Nanobody mutants against the quinol monooxygenase YgiN from Flavobacteriaceae

Target sequence: MKKTIIAHFNVKEAKTTAFLKITKALVKDSNTEIGCITYRFFKEIDRENNYVIYEKYDNESAIEIHNNSKHFQRFIEAVPALLTKEPIIEIF

Starting nanobody, numbered sequentially along the chain: QVQLVESGGGLVQAGDSLRLSCAASGRNVYFSTMGWFRQAPGKERERVASIDGASGKTDYADSVKGRFTISRDNAKRTLYLQMNTLKPEDTAVYYCAARNIMGREYWGQGTQVTVSS

Co-folded model of the target and the binder:
């Protein structure tokens, strides 16, 4: 069953450039995954510090592959220092 | 709000098996690590088993290795601990715990496991 994930990030104002850099790398590499249908990165227009990643996968196994990828692990290790609070994850 | 709730504890005889469950409720938060801890009366809380959120790699305390198995079901947002060949020394309150990527820890209320000889 196809799965959609929407991840919400609130970024420290002084860390925006670093966040964009690591997140763009994550997006590029995630789109090379066979089971990843869509991996897109958005900024919320009227909120300077809010960003969203929209992800769609063929199935739960594709999500597990993504979560185990080196590009995801690098992102997860680096991103906490850049955020004001824990990300909000929605799964559909 | 994120809540962890354990279930499946109880009184069993030595040699029996028991399966603990830990259900996560509330906002869907990515957990970088999840695990089971236990605390016997008069002892410090100790790690029993853990599972890495990204890789799924498991790790066990030596005292339970080969007898206990940690697993998860992401679709149900549930963590499990299968406890086989239980011993009186396994008697403790068992806690489910998780850590998010910001380092915040979430703990359940605990479930009592009592193993009689």
């Amino acid at each position: 069953m196809k799965k959609t994930i929407i991840a919400h990030f609130n970024v420290k104002e002084a860390k925006t450039t670093a966040f964009l850099k690591i997140t763009k790398a994550l997006v590029k590499d995630s789109n090379t995954e066979i089971g990843c249908i869509t991996y897109r990165f958005f900024k919320e227009i009227d909120r300077e510090n809010n960003y969203v990643i929209y992800e769609k996968y063929d199935n739960e196994s594709a999500i597990e592959i993504h979560n185990n990828s080196k590009h995801f692990q690098r992102f997860i290790e680096a991103v906490p220092a850049l955020l004001t609070k824990e990300p909000i994850i929605e799964i559909f | 709000q994120v809540q962890l709730v354990e279930s499946g504890g109880g009184l069993v005889q030595a040699g029996d098996s028991l399966r603990l469950s830990c259900a996560a409720s509330g906002r869907n938060v990515y957990f970088s690590t999840m695990g089971w801890f236990r605390q016997a009366p008069g002892k410090e809380r100790e790690r029993v088993a853990s599972i890495d959120g990204a890789s799924g790699k498991t790790d066990y305390a030596d005292s339970v290795k080969g007898r206990f198995t940690i697993s998860r079901d992401n679709a149900k947002r549930t963590l499990y601990l299968q406890m086989n060949t239980l011993k009186p020394e396994d008697t403790a309150v068992y806690y489910c715990a998780a850590r998010n990527i910001m380092g915040r820890e979430y703990w359940g209320q605990g479930t009592q496991v009592t193993v009689s000889s």

Nothing was measured in a laboratory, and every structure and outcome here is a computed prediction.

Mutant 1. Val29Pro changed the binder's CDR1. The starting design had no reliable placement on the target, so Val29 had no assignable contacts. With this mutation, the binder was predicted to bind less strongly. The mutant could not be placed either, leaving no contacts to explain the result, and the starting design remained the incumbent.

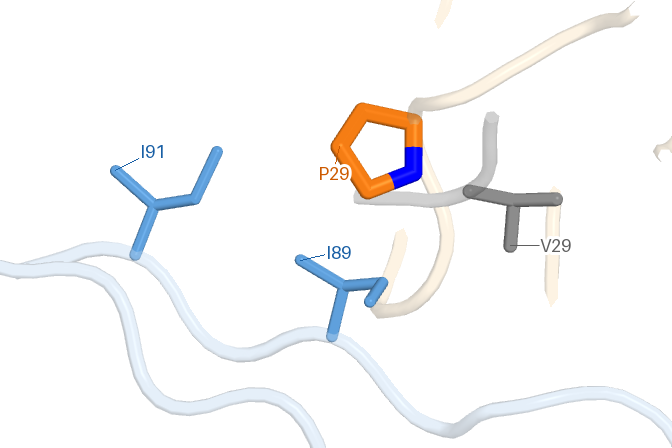
Val29Pro near target Ile89 and Ile91, with the old binder laid onto the new pose, the old side chain in gray, the new in orange and target residues in blue. Throughout, dashed lines are the polar contacts of just the one model drawn; the text counts only contacts that most of the models share.

Mutant 2. Asn28Arg replaced the neighboring CDR1 residue, whose contacts were likewise unknown. With it adopted, the target was predicted to be held more tightly. Arg28 lay against Ile89 and Ile91 on a target strand, where its long aliphatic stem probably covered hydrophobic surface that asparagine could not. This mutant became the incumbent.

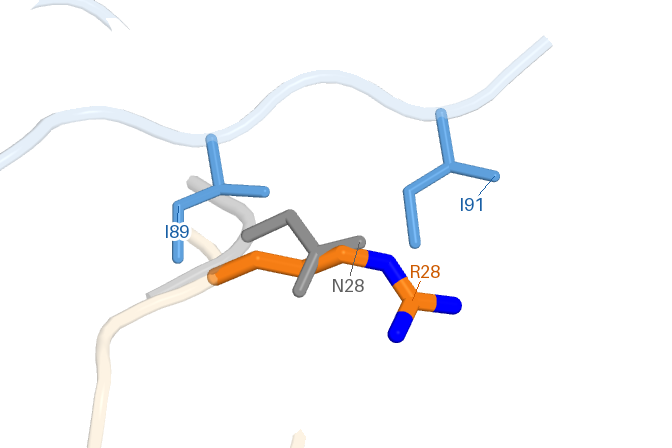
Asn28Arg with target Ile89 and Ile91.

Mutant 3. Ala54Ile enlarged a CDR2 residue that rested on Gln73 in a target helix. The mutant engaged the target more strongly in the model than the incumbent did. Ile54 touched both Gln73 and Ile76 and made a backbone hydrogen bond to Gln73, while binder Tyr30 gained contact with target Phe9. The larger hydrophobic side chain likely covered the helix better, and it was carried forward.

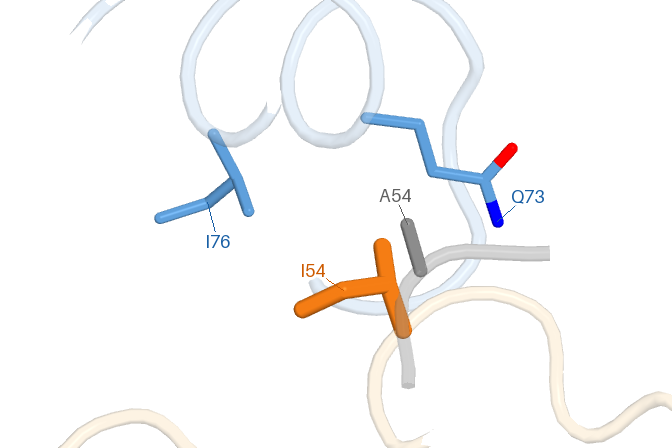
Ala54Ile with target Gln73 and Ile76.

Mutant 4. Met102Leu altered a CDR3 residue nestled against target Pro80, Leu83, Lys85 and Glu86, where a helix gives way to a loop. The change was predicted to reduce affinity sharply, and was dropped. No dependable complex emerged. Leucine is also hydrophobic, but its shorter, branched shape may not follow this surface as flexible methionine does.

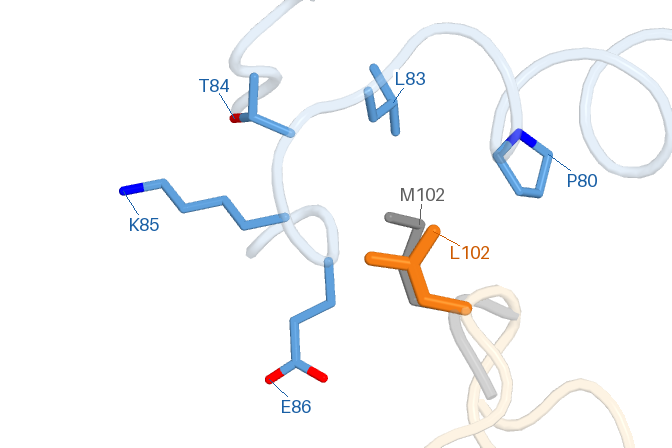
Met102Leu laid onto the earlier pose, with target Pro80, Leu83, Thr84, Lys85 and Glu86.

Mutant 5. Ser32Leu replaced a CDR1 serine that had no consistent contact with the target. The computed effect on binding was strongly negative, and Ser32 stayed. The binder's position became uncertain. Lost contacts did not explain this, though leucine may have crowded the neighboring binding loops.

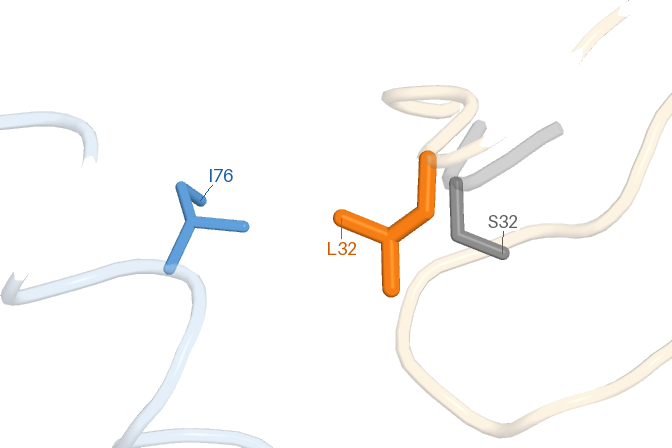
Ser32Leu with target Ile76.

Mutant 6. Met102Val put a small, beta-branched residue in place of the methionine touching target Pro80, Leu83, Lys85 and Glu86. So changed, the binder was expected to bind far less strongly. It had no trustworthy pose and was discarded. Valine probably lacked the reach to span the helix end and the loop.

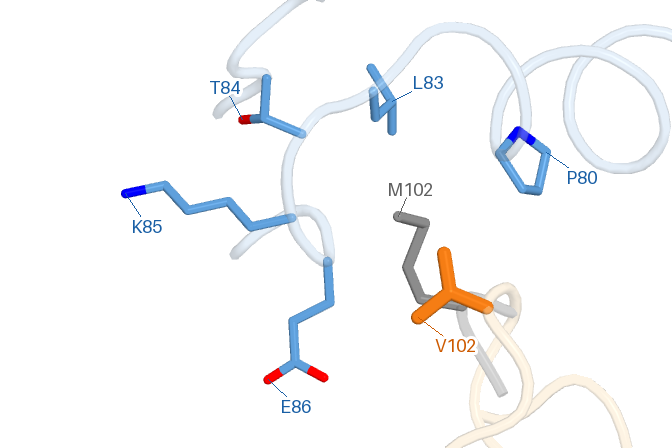
Met102Val laid onto the earlier pose, with target Pro80, Leu83, Thr84, Lys85 and Glu86.

Mutant 7. Ser55Thr added a methyl group to a CDR2 residue that only grazed target Asn68 and Gln73. The target was predicted to be held about equally tightly. Thr55 made firmer contact with Gln73, but this seemingly peripheral touch counted for little, and the incumbent stood.

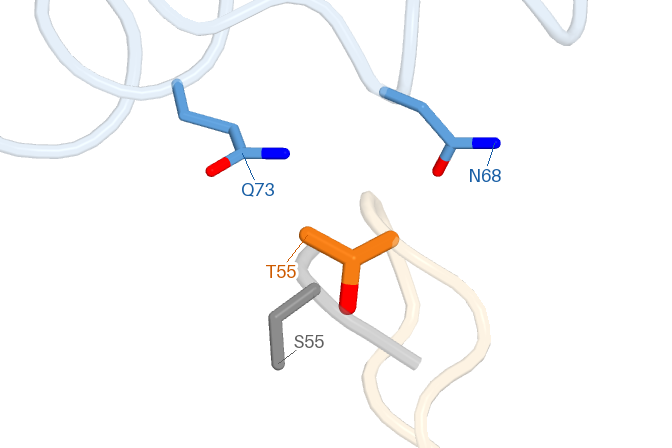
Ser55Thr with target Asn68 and Gln73.

Mutant 8. Tyr30Asn removed a CDR1 ring that sat among target Phe9, Phe72, Ile76, Pro87 and Ile89. The mutant was predicted to engage the target far less strongly than the incumbent, and was set aside. It could not be placed with confidence. A small polar amide was probably unable to fill this hydrophobic site between helix and strand.

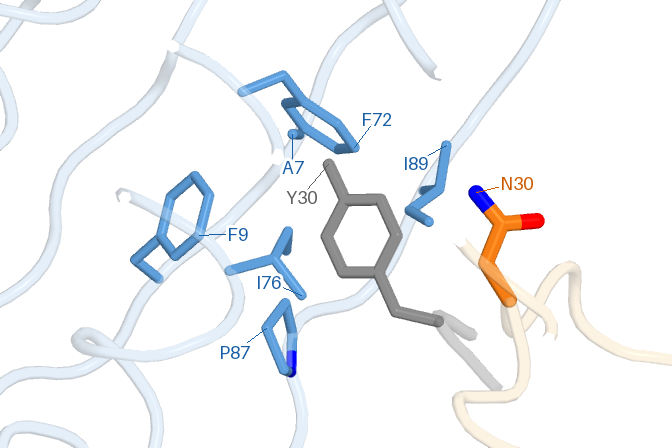
Tyr30Asn laid onto the earlier pose, with target Ala7, Phe9, Phe72, Ile76, Pro87 and Ile89.

Mutant 9. Asn100His changed a CDR3 residue that lay against target Glu86 and hydrogen-bonded to it. In the model this was a strongly affinity-reducing change, so Asn100 was kept. The complex was no longer well defined. Histidine can donate a hydrogen bond, but its ring may have been too bulky to do so here.

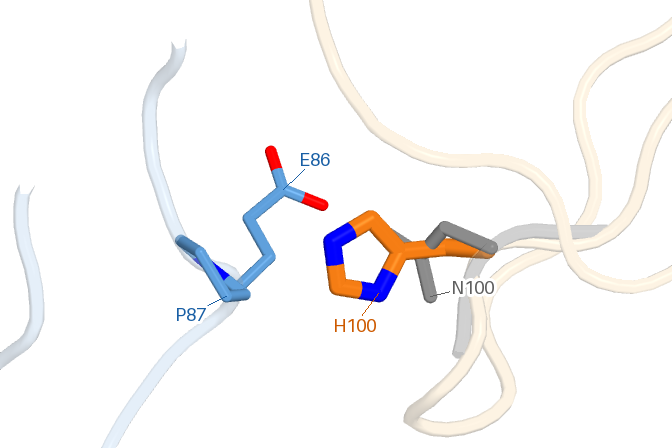
Asn100His laid onto the earlier pose, with target Glu86 and Pro87.

Mutant 10. Ile101Ser replaced the CDR3 residue in contact with target Ile76, Pro80 and Pro87. The predicted effect on binding was heavily negative, and the mutation was not kept. No reliable pose remained. All three partners are nonpolar, and a small hydroxyl side chain presumably left them poorly covered.

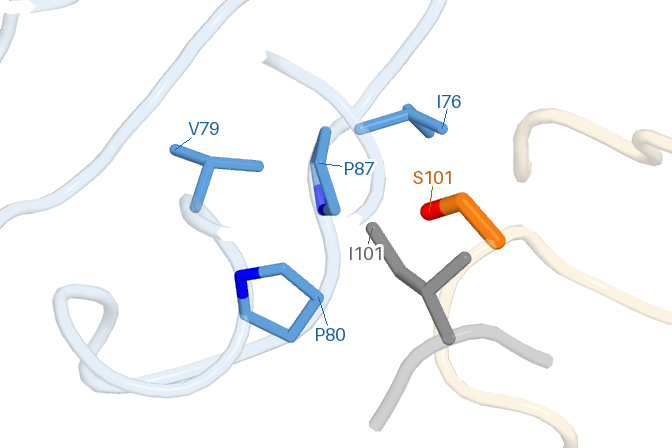
Ile101Ser with target Ile76, Val79, Pro80 and Pro87.

Mutant 11. Arg27Lys, Arg28Asn and Tyr30Asn were made together in CDR1. Arg27 had brushed target Ile88, and Tyr30 had filled the hydrophobic site. Arg28 had rested on Ile89 and Ile91, with a main-chain hydrogen bond to the Ile89 backbone. With these mutations, the binder was predicted to bind far less strongly. It lost its defined placement and was dropped. Tyr30Asn alone had done as much, so the other mutations could not be judged from this mutant.

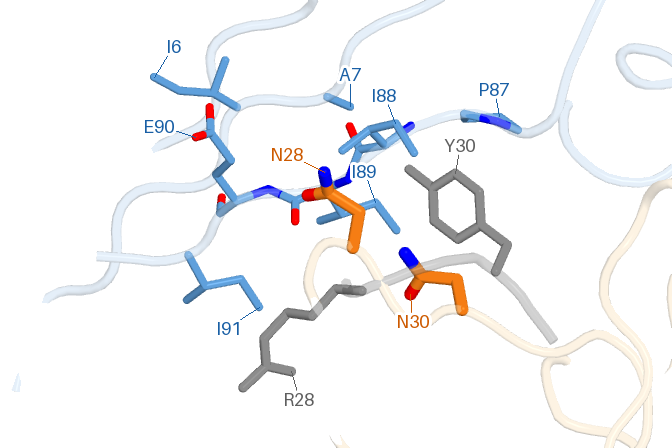
Tyr30Asn and Arg28Asn laid onto the earlier pose, with target Ile6, Ala7, Pro87, Ile88, Ile89, Glu90 and Ile91.

Mutant 12. Tyr30Asp put a carboxylate where the ring had met target Phe9, Phe72, Ile76, Pro87 and Ile89. The target was expected to be held much more weakly, and the incumbent stayed. The prediction settled on no clear arrangement. Besides giving up the ring's packing, aspartate would likely pay heavily to bury its charge among nonpolar residues.

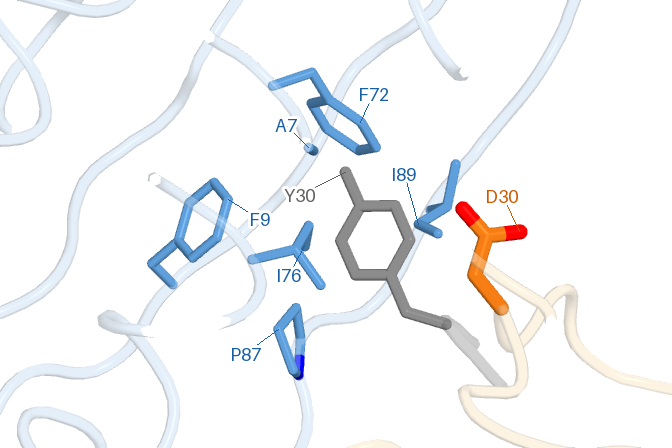
Tyr30Asp laid onto the earlier pose, with target Ala7, Phe9, Phe72, Ile76, Pro87 and Ile89.

Mutant 13. Tyr30Leu, Ile101Val and Met102Arg changed three binder residues that together covered the target from Phe72 and Ile76 through Pro80 to the loop and Ile89. The mutant engaged the target far less strongly in the model than the incumbent did. It gave no credible complex and was rejected. Two smaller side chains and a new charge could each have spoiled the packing, but their effects could not be separated.

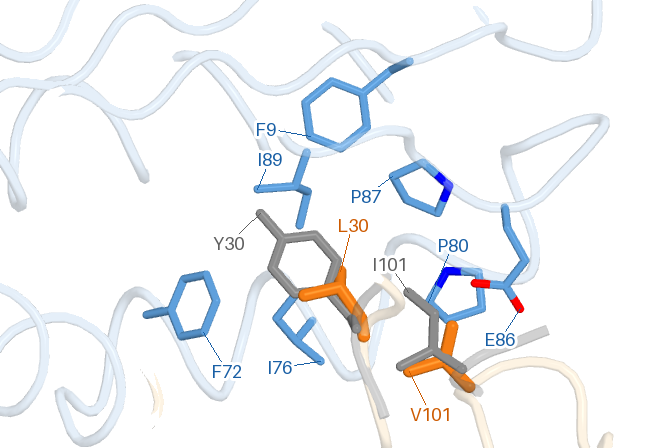
Tyr30Leu and Ile101Val with target Phe9, Phe72, Ile76, Pro80, Glu86, Pro87 and Ile89.

Mutant 14. Ser55Thr in CDR2 was combined with Asn100Ser and Glu105Asp in CDR3. Ser55 had skimmed target Asn68 and Gln73, Asn100 had touched and hydrogen-bonded to Glu86, and Glu105 had no lasting target contact. The combination was predicted to enhance affinity, and all three mutations entered the incumbent. Ser100 kept the hydrogen bond without the packing, Thr55 still only grazed the helix, and Asp105 stayed clear of the target. These contacts did not explain the gain. Ser55Thr alone had been neutral, and neither CDR3 mutation was isolated.

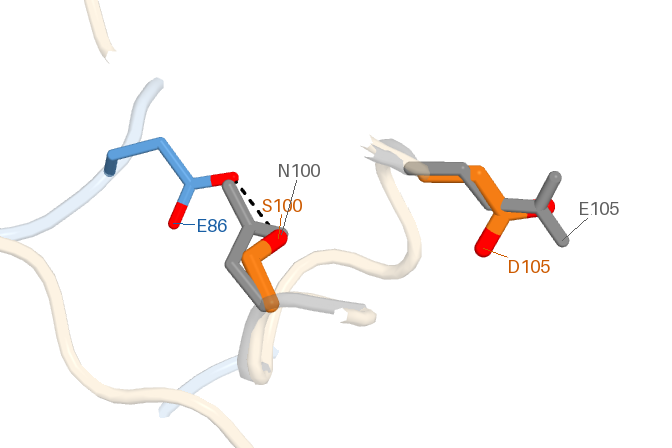
Asn100Ser and Glu105Asp with target Glu86.

Mutant 15. Met102Trp introduced a large aromatic group where methionine met target Pro80, Leu83, Lys85 and Glu86. The modelled effect on binding was severely negative, so Met102 remained. The binder could not be positioned reliably. With smaller hydrophobic residues also disfavored, the site seemed to select for shape more than for size or greasiness.

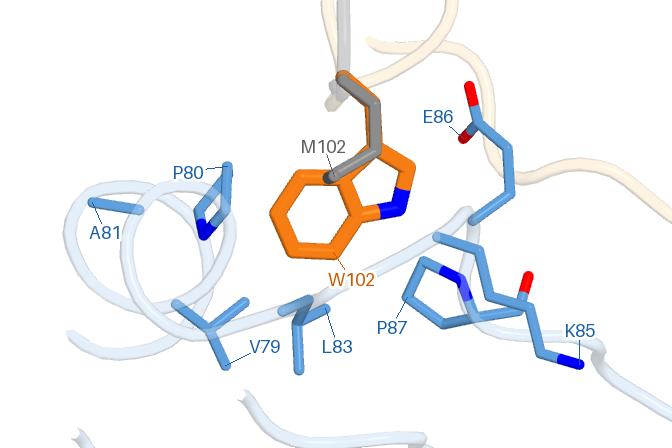
Met102Trp laid onto the earlier pose, with target Val79, Pro80, Ala81, Leu83, Lys85, Glu86 and Pro87.

Mutant 16. Val29Ile added one carbon to a CDR1 residue that leaned on target Glu86. With this mutation, the binder was predicted to bind more strongly, and it became the incumbent. Ile29 still touched Glu86, while binder Tyr30 lost its contact with target Phe9. No new partner accounted for the gain, though isoleucine may have fitted more snugly or steadied CDR1.

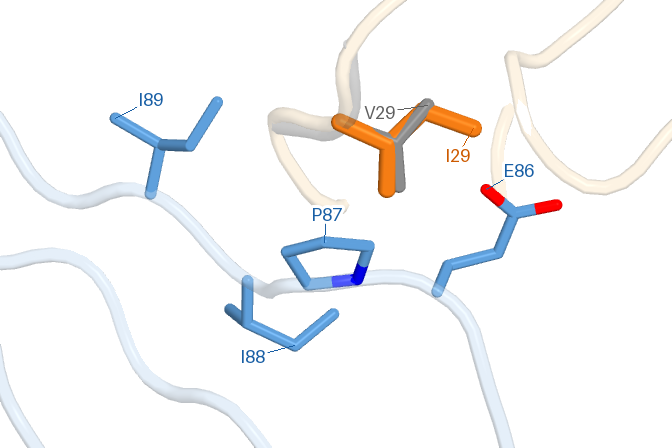
Val29Ile with target Glu86, Pro87, Ile88 and Ile89.

Mutant 17. Tyr30Arg, Ile54Phe and Ser100Arg changed all three CDRs. In the incumbent, Tyr30 touched target Phe72, Ile76, Pro87 and Ile89, Ile54 now lay on Phe72 and Ile76, and Ser100 hydrogen-bonded to Glu86. The target was predicted to be held far more weakly, and the mutant was discarded. The binder shifted. Arg100 formed a salt bridge with Glu86, which also gained backbone hydrogen bonds from binder Ile101 and Met102. Phe54 touched Asn67, Phe72, Ile76 and Ile89 and made a backbone hydrogen bond to Asn67, and binder Thr55 settled on Asn68. However, Arg30 reached only Ile89, and binder Arg28 lost its hold on Ile89 and Ile91. The new contacts apparently could not replace the ring and the strand pairing, though no single mutation could be blamed.

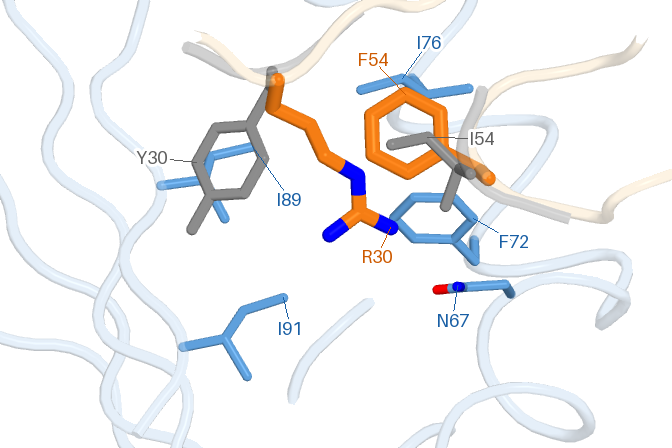
Tyr30Arg and Ile54Phe with target Asn67, Phe72, Ile76, Ile89 and Ile91, with the old binder laid onto the new pose.

Mutant 18. Met102Tyr placed a phenol ring at the CDR3 position touching target Pro80, Leu83, Lys85 and Glu86. The mutant was computed to engage the target far less strongly than the incumbent, and was not kept. Its placement was unresolved. Like the branched residues and tryptophan, tyrosine probably could not mimic methionine's slender, flexible chain.

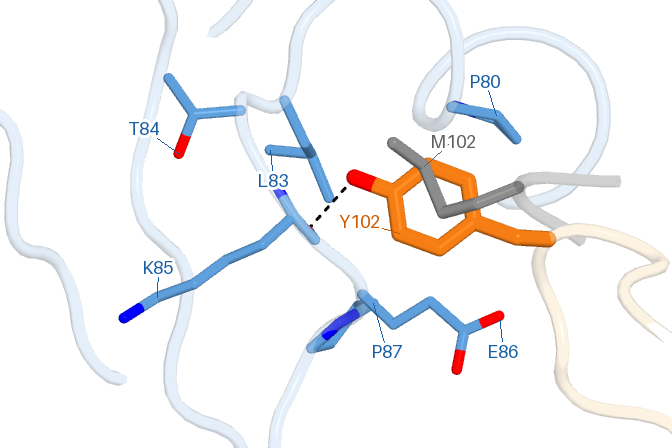
Met102Tyr with target Pro80, Leu83, Thr84, Lys85, Glu86 and Pro87.

Mutant 19. Ser100Lys put a long, positive side chain in place of the serine hydrogen-bonded to target Glu86. This was predicted to be a strongly affinity-reducing change, and Ser100 stayed. Despite the complementary charge, no convincing complex formed. The position likely had room only for a short side chain, consistent with the histidine result and with arginine reaching Glu86 in a shifted pose.

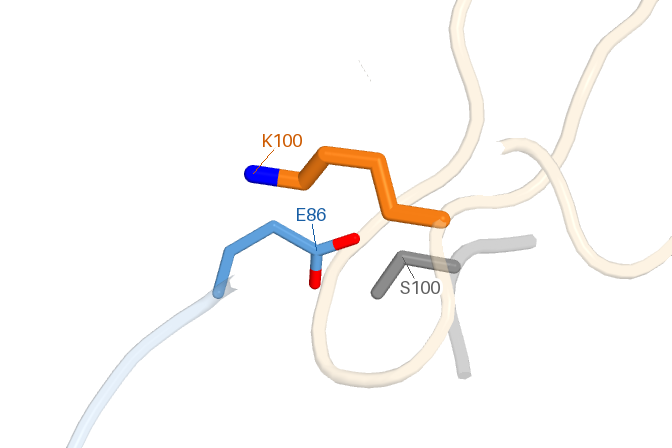
Ser100Lys with target Glu86.

The best design overall was mutant 16, carrying Asn28Arg, Val29Ile, Ala54Ile, Ser55Thr, Asn100Ser and Glu105Asp. It was predicted to bind far better than the starting design, with a confidently modelled interface.

Final sequence: QVQLVESGGGLVQAGDSLRLSCAASGRRIYFSTMGWFRQAPGKERERVASIDGITGKTDYADSVKGRFTISRDNAKRTLYLQMNTLKPEDTAVYYCAARSIMGRDYWGQGTQVTVSS

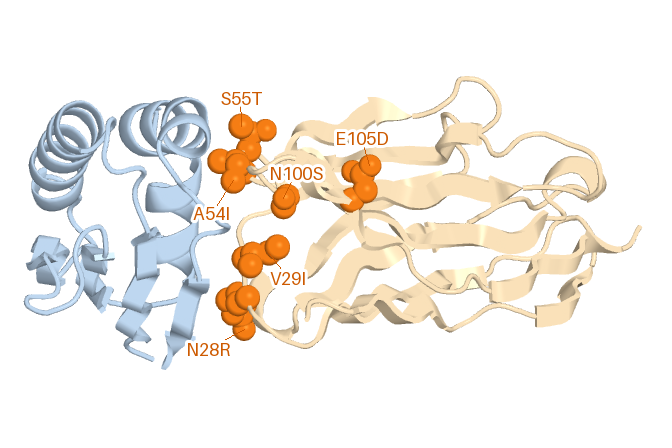
The whole final complex, with the target in pale blue, the binder in pale orange and side chains that differ from the start as orange spheres.

The predictions favored a binder that covered the target's largely hydrophobic surface from helix to strand. At its center they favored tyrosine at binder position 30, against target Phe72, Ile76, Pro87 and Ile89, and isoleucine at 101, against Ile76, Pro80 and Pro87. Methionine at 102, against Pro80, Leu83, Lys85 and Glu86, was preferred to every substitute tried. Along the target strand, they favored arginine at binder position 28, lying over Ile89 and Ile91 with its backbone bonded to Ile89, while Arg27 rested on Ile88. Isoleucine was preferred at 54, on the target helix, and at 29, beside Glu86. Position 100 suited a short hydrogen-bonding partner for Glu86, either serine or asparagine, and 55 accepted serine or threonine.

The predictions argued against small polar or charged replacements at 30, serine at 101, branched or aromatic residues at 102, and leucine at 32. They also disfavored bulky side chains at 100, even those whose charge complemented Glu86.